Student: The target is a DUF7660 domain-containing protein from Burkholderiaceae: MTIDRKRVAEIKTREDFVDFMADFVKSIRNGGAIENNTVDSYLEAMASWVEDMDGYYKNMGIANEVKLDTMNWRVLADIVVAATMYE

The starting binder is a nanobody: QLQLQESGPGLVKPSETLSLTCTVSGGSIDNPVFLWSWIRQPPGKGLEWIGHINDYGKTNYNPSLENRVTISVDTSKNQFSLKLSSVTAADTAVYYCARVKYKSGGRKTIDYRGQGTLVTVSS

Where do they meet?

Tutor: On a mostly helical site, with each chain numbered sequentially rather than by antibody convention. Binder CDR1 covers target Trp49, Val81, Ala82 and Met85, CDR2 reaches Arg5 and Met60, and CDR3 meets Glu35, Tyr86 and Glu87. All structures and binding effects here are computed estimates, untested by experiment.

Student: What does leucine in place of Pro32 do in CDR1?

Tutor: It scores above the start and becomes the reference, the design that subsequent substitutions build on. Leucine keeps proline's contacts with target Trp49, Tyr56, Val81 and Ala82, adds Asp78, and hydrogen-bonds through its backbone to target Tyr56. Its longer reach and free backbone NH may both help.

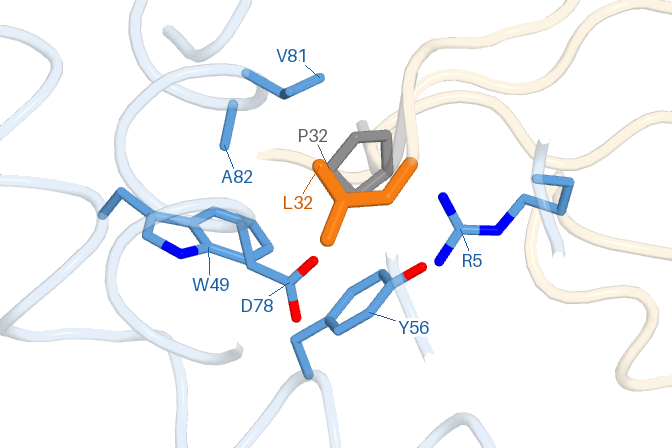
Leucine (orange) in place of Pro32 (gray), with target Trp49, Tyr56 and Val81 in blue. These views use one predicted model apiece and draw its polar contacts as dashes; the text goes by what most predictions agree on, which may be fewer bonds.

Student: And isoleucine in place of Leu32, with valine in place of Asp55 in CDR2?

Tutor: That scores below the reference. Isoleucine loses target Val81, and valine gives up the salt bridge to target Arg5. Either could be responsible.

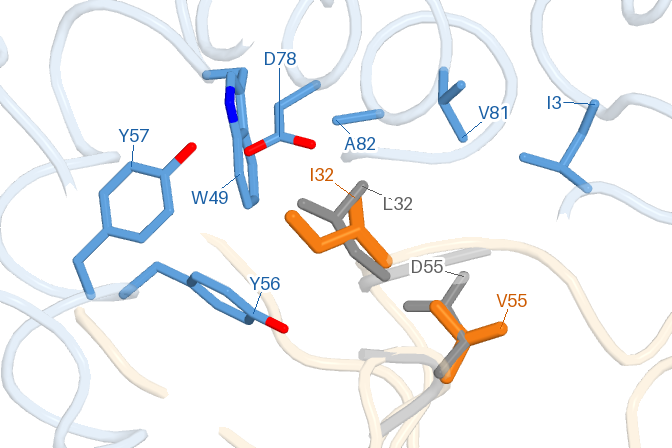
Isoleucine in place of Leu32 and valine in place of Asp55, with target Trp49 and Val81.

Student: Serine in place of Asp30, methionine in place of Asn31 and proline in place of Leu32?

Tutor: Together they score far below the reference. These CDR1 positions lose their hydrogen bonds to target Ile3, Thr84 and Tyr56, and proline retains only Val81 and Ala82, suggesting a poorly seated loop.

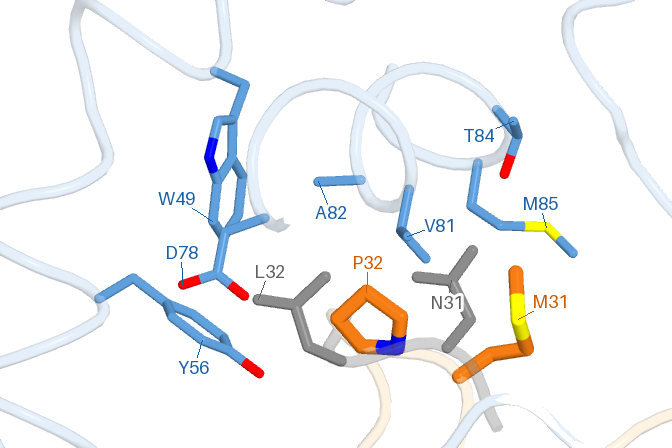
Proline in place of Leu32 and methionine in place of Asn31, near target Val81 and Met85.

Student: Lysine in place of Asn31, tyrosine in place of His52 and tryptophan in place of Gly57?

Tutor: This variant scores far below, with no reliable placement on the target. Asn31 hydrogen-bonds to target Val81 and Thr84 in the reference, while the two CDR2 positions hardly make contact. The added charge or bulk might interfere.

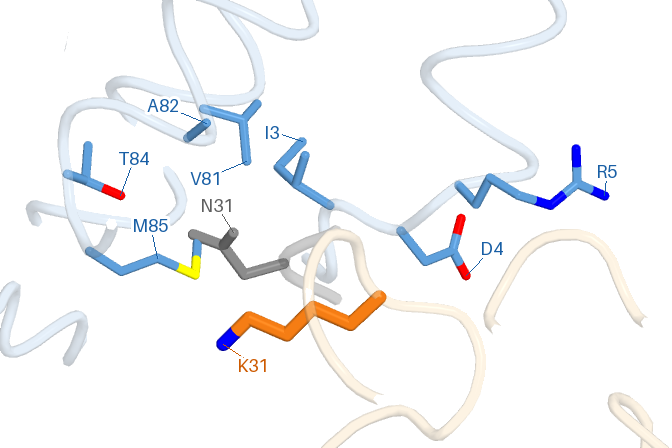
Lysine in place of Asn31, with target Val81, Thr84 and Met85.

Student: Methionine in place of Asn31, valine in place of Asp55 and phenylalanine in place of Lys108?

Tutor: The trio scores above the reference and is carried forward. Met31 loses asparagine's hydrogen bonds but still lies against target Val81 and Met85, and Val55 touches target Arg5 without the salt bridge. In CDR3, Phe108 reaches target Met60, where lysine has no steady partner. Nonpolar packing may outweigh the lost polar bonds, though no single substitution can take the credit.

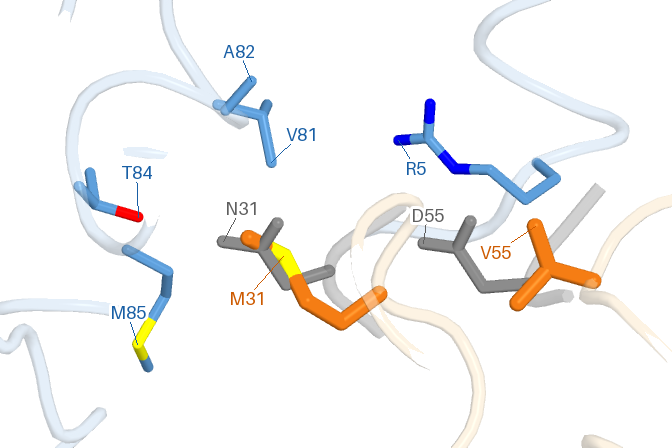
Methionine in place of Asn31 and valine in place of Asp55, with target Arg5 and Met85.

Student: Leucine in place of Asn54, with asparagine in place of Gly105?

Tutor: The pair scores far below the reference, and its docking is uncertain. Leucine cannot reproduce Asn54's side-chain hydrogen bond to the target's Met60 backbone. Gly105 only grazes target Asp52, but may give CDR3 useful flexibility.

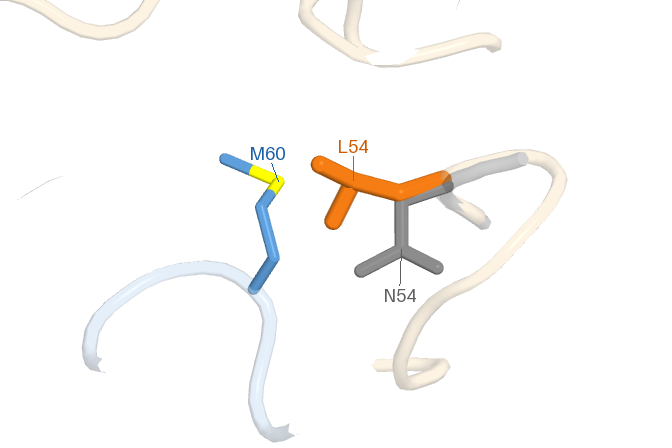
Leucine in place of Asn54, overlaid on the reference pose beside target Met60.

Student: What about phenylalanine in place of Leu32?

Tutor: It scores far below. The ring gains target Met85 but loses Arg5, Asp78 and the backbone hydrogen bond to target Tyr56. It is probably too bulky to sit as leucine does.

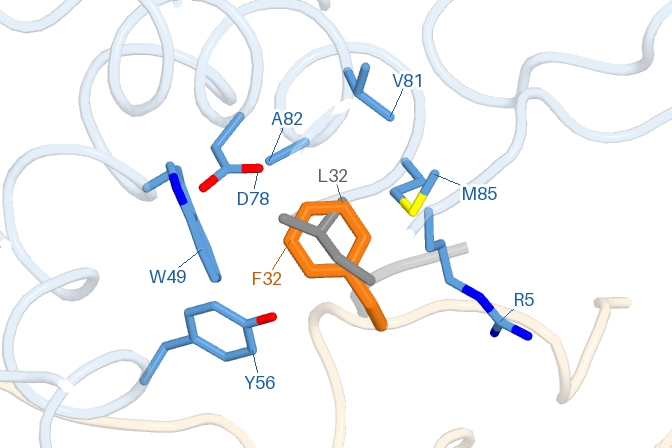
Phenylalanine in place of Leu32, among target Trp49, Tyr56 and Met85.

Student: Aspartate in place of Met31, methionine in place of Tyr102 and leucine in place of Phe108?

Tutor: These score far below the reference, without a dependable model of the complex. Aspartate puts charge where Met31 meets nonpolar target Val81 and Met85, and CDR3 loses two rings that contact target Met60. Any of these could hurt.

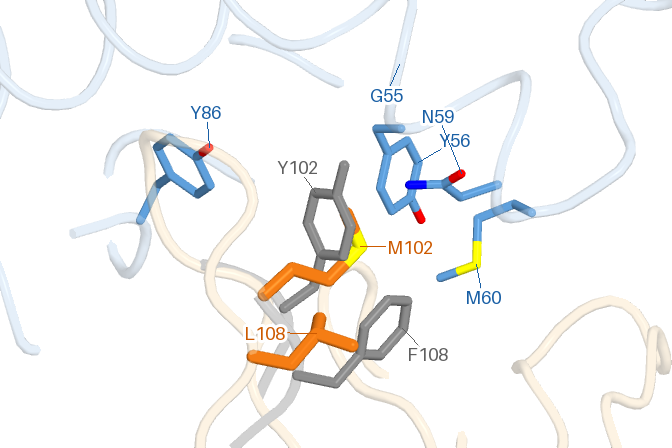
Methionine in place of Tyr102 and leucine in place of Phe108, with target Asn59 and Met60.

Student: Aspartate in place of both Val33 and Asn54?

Tutor: That scores far below, leaving the binder's position unresolved. Val33 normally rests on target Trp49, Ala82 and Met85, where burying a charge is likely costly. Aspartate also lacks the amide Asn54 offers to the target's Met60 backbone.

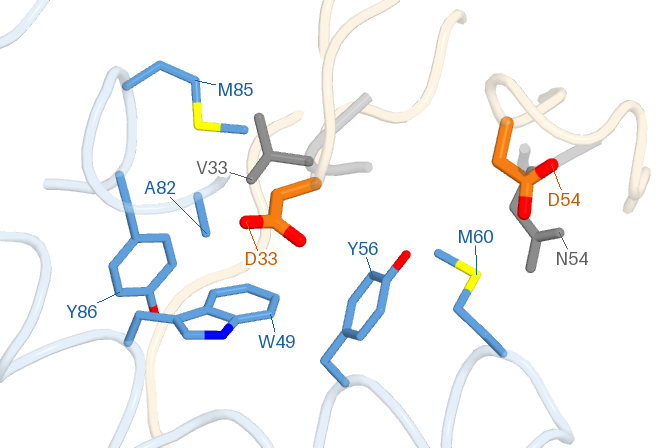
Aspartate in place of Val33 and Asn54, with target Trp49, Met60 and Met85.

Student: Threonine in place of Lys101?

Tutor: This single substitution scores far below the reference, and no convincing complex emerges. Lys101 in CDR3 forms salt bridges with target Glu35 and Glu87 and hydrogen-bonds to the Met85 backbone. Short, neutral threonine presumably cannot serve that acidic patch.

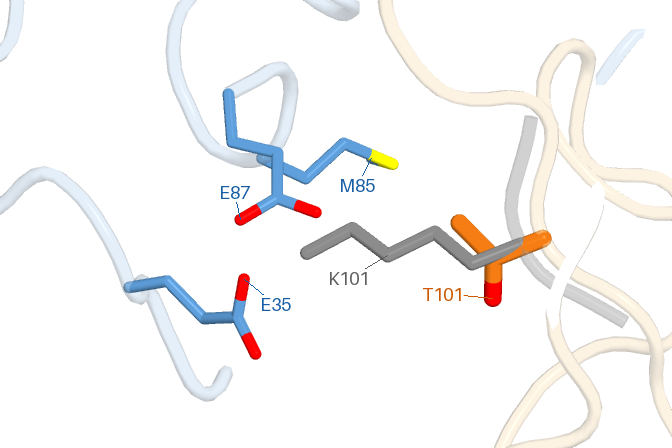
Threonine in place of Lys101, with target Glu35, Met85 and Glu87.

Student: Threonine in place of Val55, alanine in place of Lys58 and phenylalanine in place of Tyr102?

Tutor: The combination scores far below and cannot be placed with confidence. In the reference, Val55 contacts target Arg5, Lys58 skims the Met60 region, and Tyr102 hydrogen-bonds to target Asn59. Losing the tyrosine hydroxyl is a plausible cause, but it is not isolated.

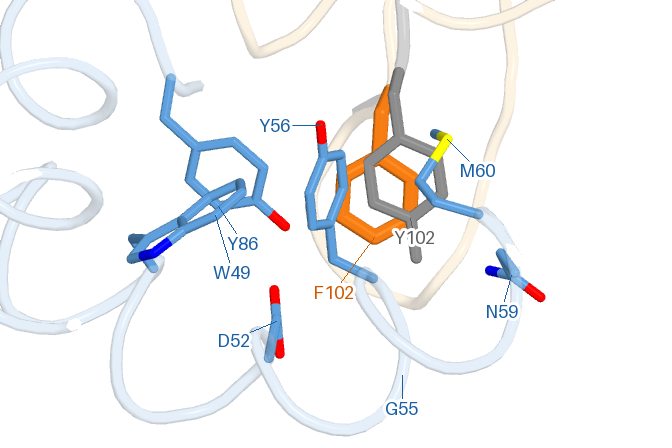
Phenylalanine in place of Tyr102, with target Tyr56, Asn59 and Met60.

Student: Tryptophan in place of Lys101, with valine in place of Tyr102?

Tutor: They score far below the reference, with no trustworthy pose. The binder loses the charge facing target Glu35 and Glu87 and the ring against target Tyr56, Asn59, Met60 and Tyr86, and both may matter.

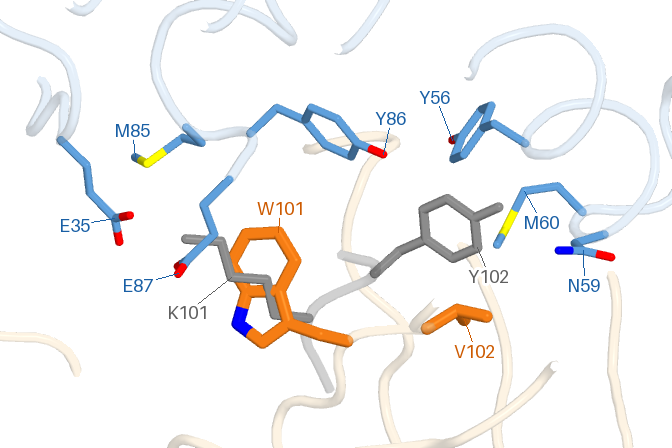
Tryptophan in place of Lys101 and valine in place of Tyr102, overlaid on the reference pose near target Asn59 and Glu87.

Student: Serine in place of Lys101, with arginine in place of Phe108?

Tutor: This variant scores far below, its binding geometry unclear. Serine cannot form lysine's salt bridges, and a positive charge at 108, where phenylalanine meets target Met60, apparently does not compensate.

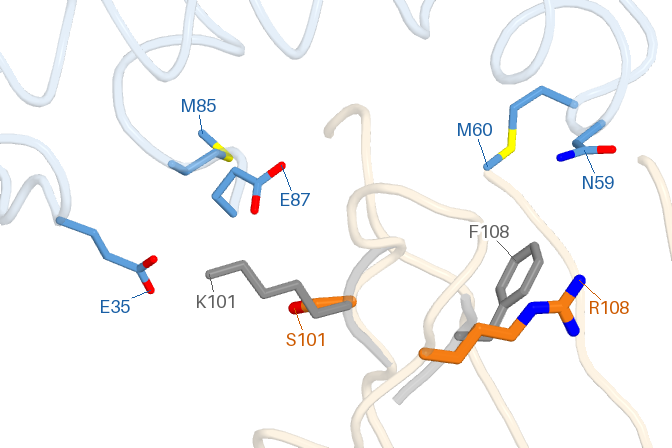
Serine in place of Lys101 and arginine in place of Phe108, with target Glu35, Met60 and Glu87.

Student: Isoleucine in place of Met31, serine in place of Asn54 and methionine in place of Ser104?

Tutor: They score below the reference. Ile31 trades target Val81 for Met1, and Ser54 loses the hydrogen bond to target Met60. Met104 reaches target Asp52 but gives up serine's hydrogen bonds to Glu87. The new packing seems not to repay the losses.

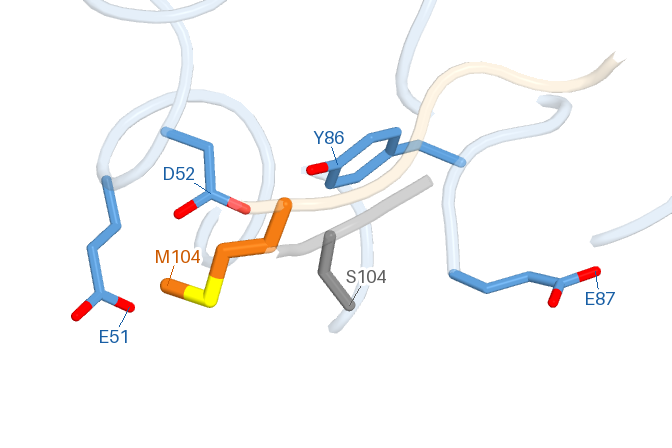
Methionine in place of Ser104, near target Asp52, Tyr86 and Glu87.

Student: And proline in place of Leu32 on its own?

Tutor: It scores far below. Proline touches only target Met85, losing leucine's packing around Trp49 and its backbone bond to target Tyr56. That supports the idea that both side chain and backbone matter here.

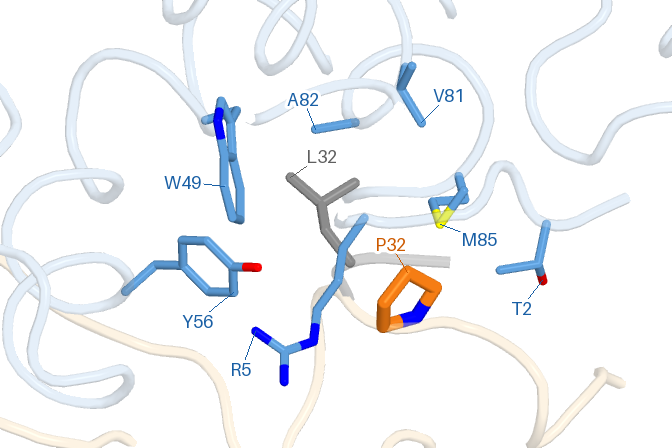
Proline in place of Leu32, with target Trp49, Tyr56 and Met85.

Student: Leucine in place of Gly106 in CDR3?

Tutor: The variant scores far below the reference. Glycine only brushes target Asn59, whereas leucine contacts target Asp52, Gly55 and Tyr56. Elsewhere, hydrogen bonds rearrange and binder Met31 loses target Val81. The contacts do not clearly explain so large a drop, though the loop may need glycine's flexibility.

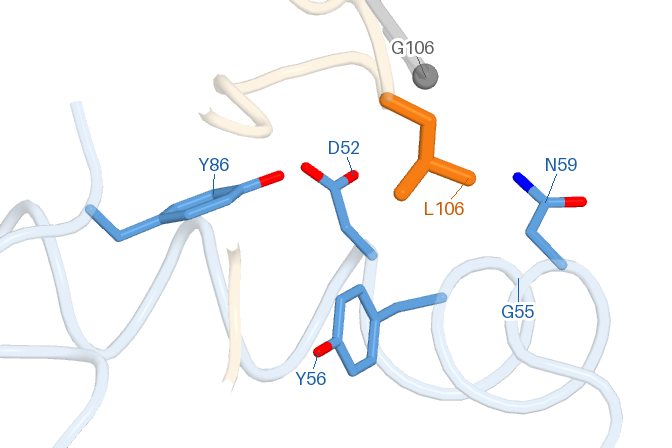
Leucine in place of Gly106, beside target Asp52, Gly55 and Tyr56.

Student: Serine in place of Asp30, with glutamate in place of Gly57?

Tutor: This pair scores above the reference and replaces it. Asp30 hydrogen-bonds to the target backbone at Asp4 and Arg5 but sits near Asp4's negative charge. Serine scarcely reaches either, so it may relieve repulsion. Glu57 has no steady target contact, yet its contribution cannot be excluded.

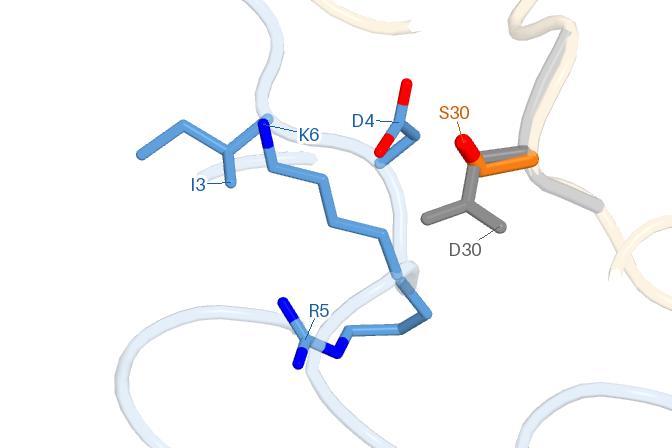
Serine in place of Asp30, near target Asp4 and Arg5.

Student: Isoleucine in place of Ser30, with alanine in place of Val33?

Tutor: That scores below the reference. Isoleucine gains target Ile3 and Asp4, but alanine loses Trp49 and Ala82, and the backbone bond to target Tyr56 shifts from Leu32 to Ala33. Alanine may underfill the nonpolar patch.

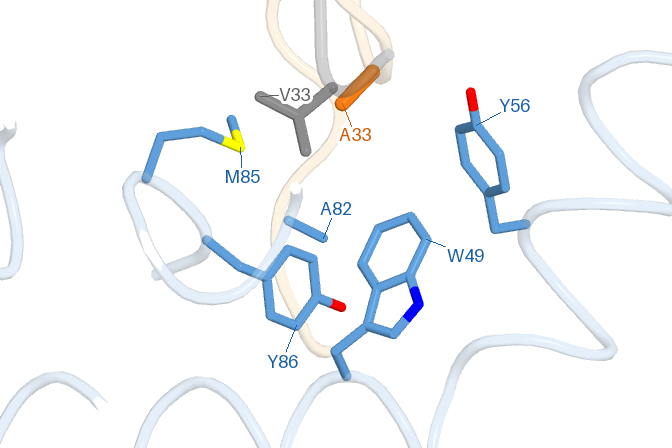
Alanine in place of Val33, with target Trp49, Ala82 and Met85.

Student: Which design comes out best overall?

Tutor: The one carrying Ser30, Met31, Leu32, Val55, Glu57 and Phe108. It scores far above the start, with a confidently predicted interface.

Its sequence is: QLQLQESGPGLVKPSETLSLTCTVSGGSISMLVFLWSWIRQPPGKGLEWIGHINVYEKTNYNPSLENRVTISVDTSKNQFSLKLSSVTAADTAVYYCARVKYKSGGRFTIDYRGQGTLVTVSS

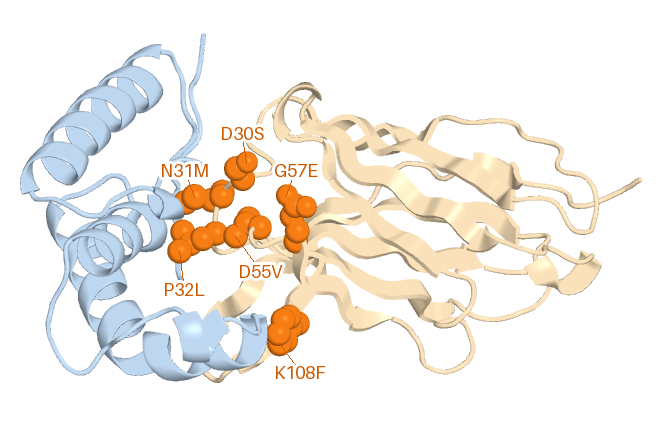
The final complex, with the target pale blue, the binder pale orange and substituted side chains as orange spheres.

Student: So what does this target want from a binder?

Tutor: The predictions favor nonpolar CDR1 side chains fitted to target Trp49, Val81, Ala82 and Met85, especially Leu32 with Val33 beside it, and a long, positive Lys101 between target Glu35 and Glu87. Single substitutions support Leu32, Lys101 and Gly106. Less directly, combined ones suggest aromatic Tyr102 and Phe108 around target Met60, hydrogen-bonding Asn54 and Ser104, and a small neutral residue at 30.

They disfavor proline or phenylalanine at 32, removing the lysine at 101, bulk at 106 and, more tentatively, charge against the nonpolar patch. New contacts alone do not ensure better predicted binding, particularly when existing ones are displaced.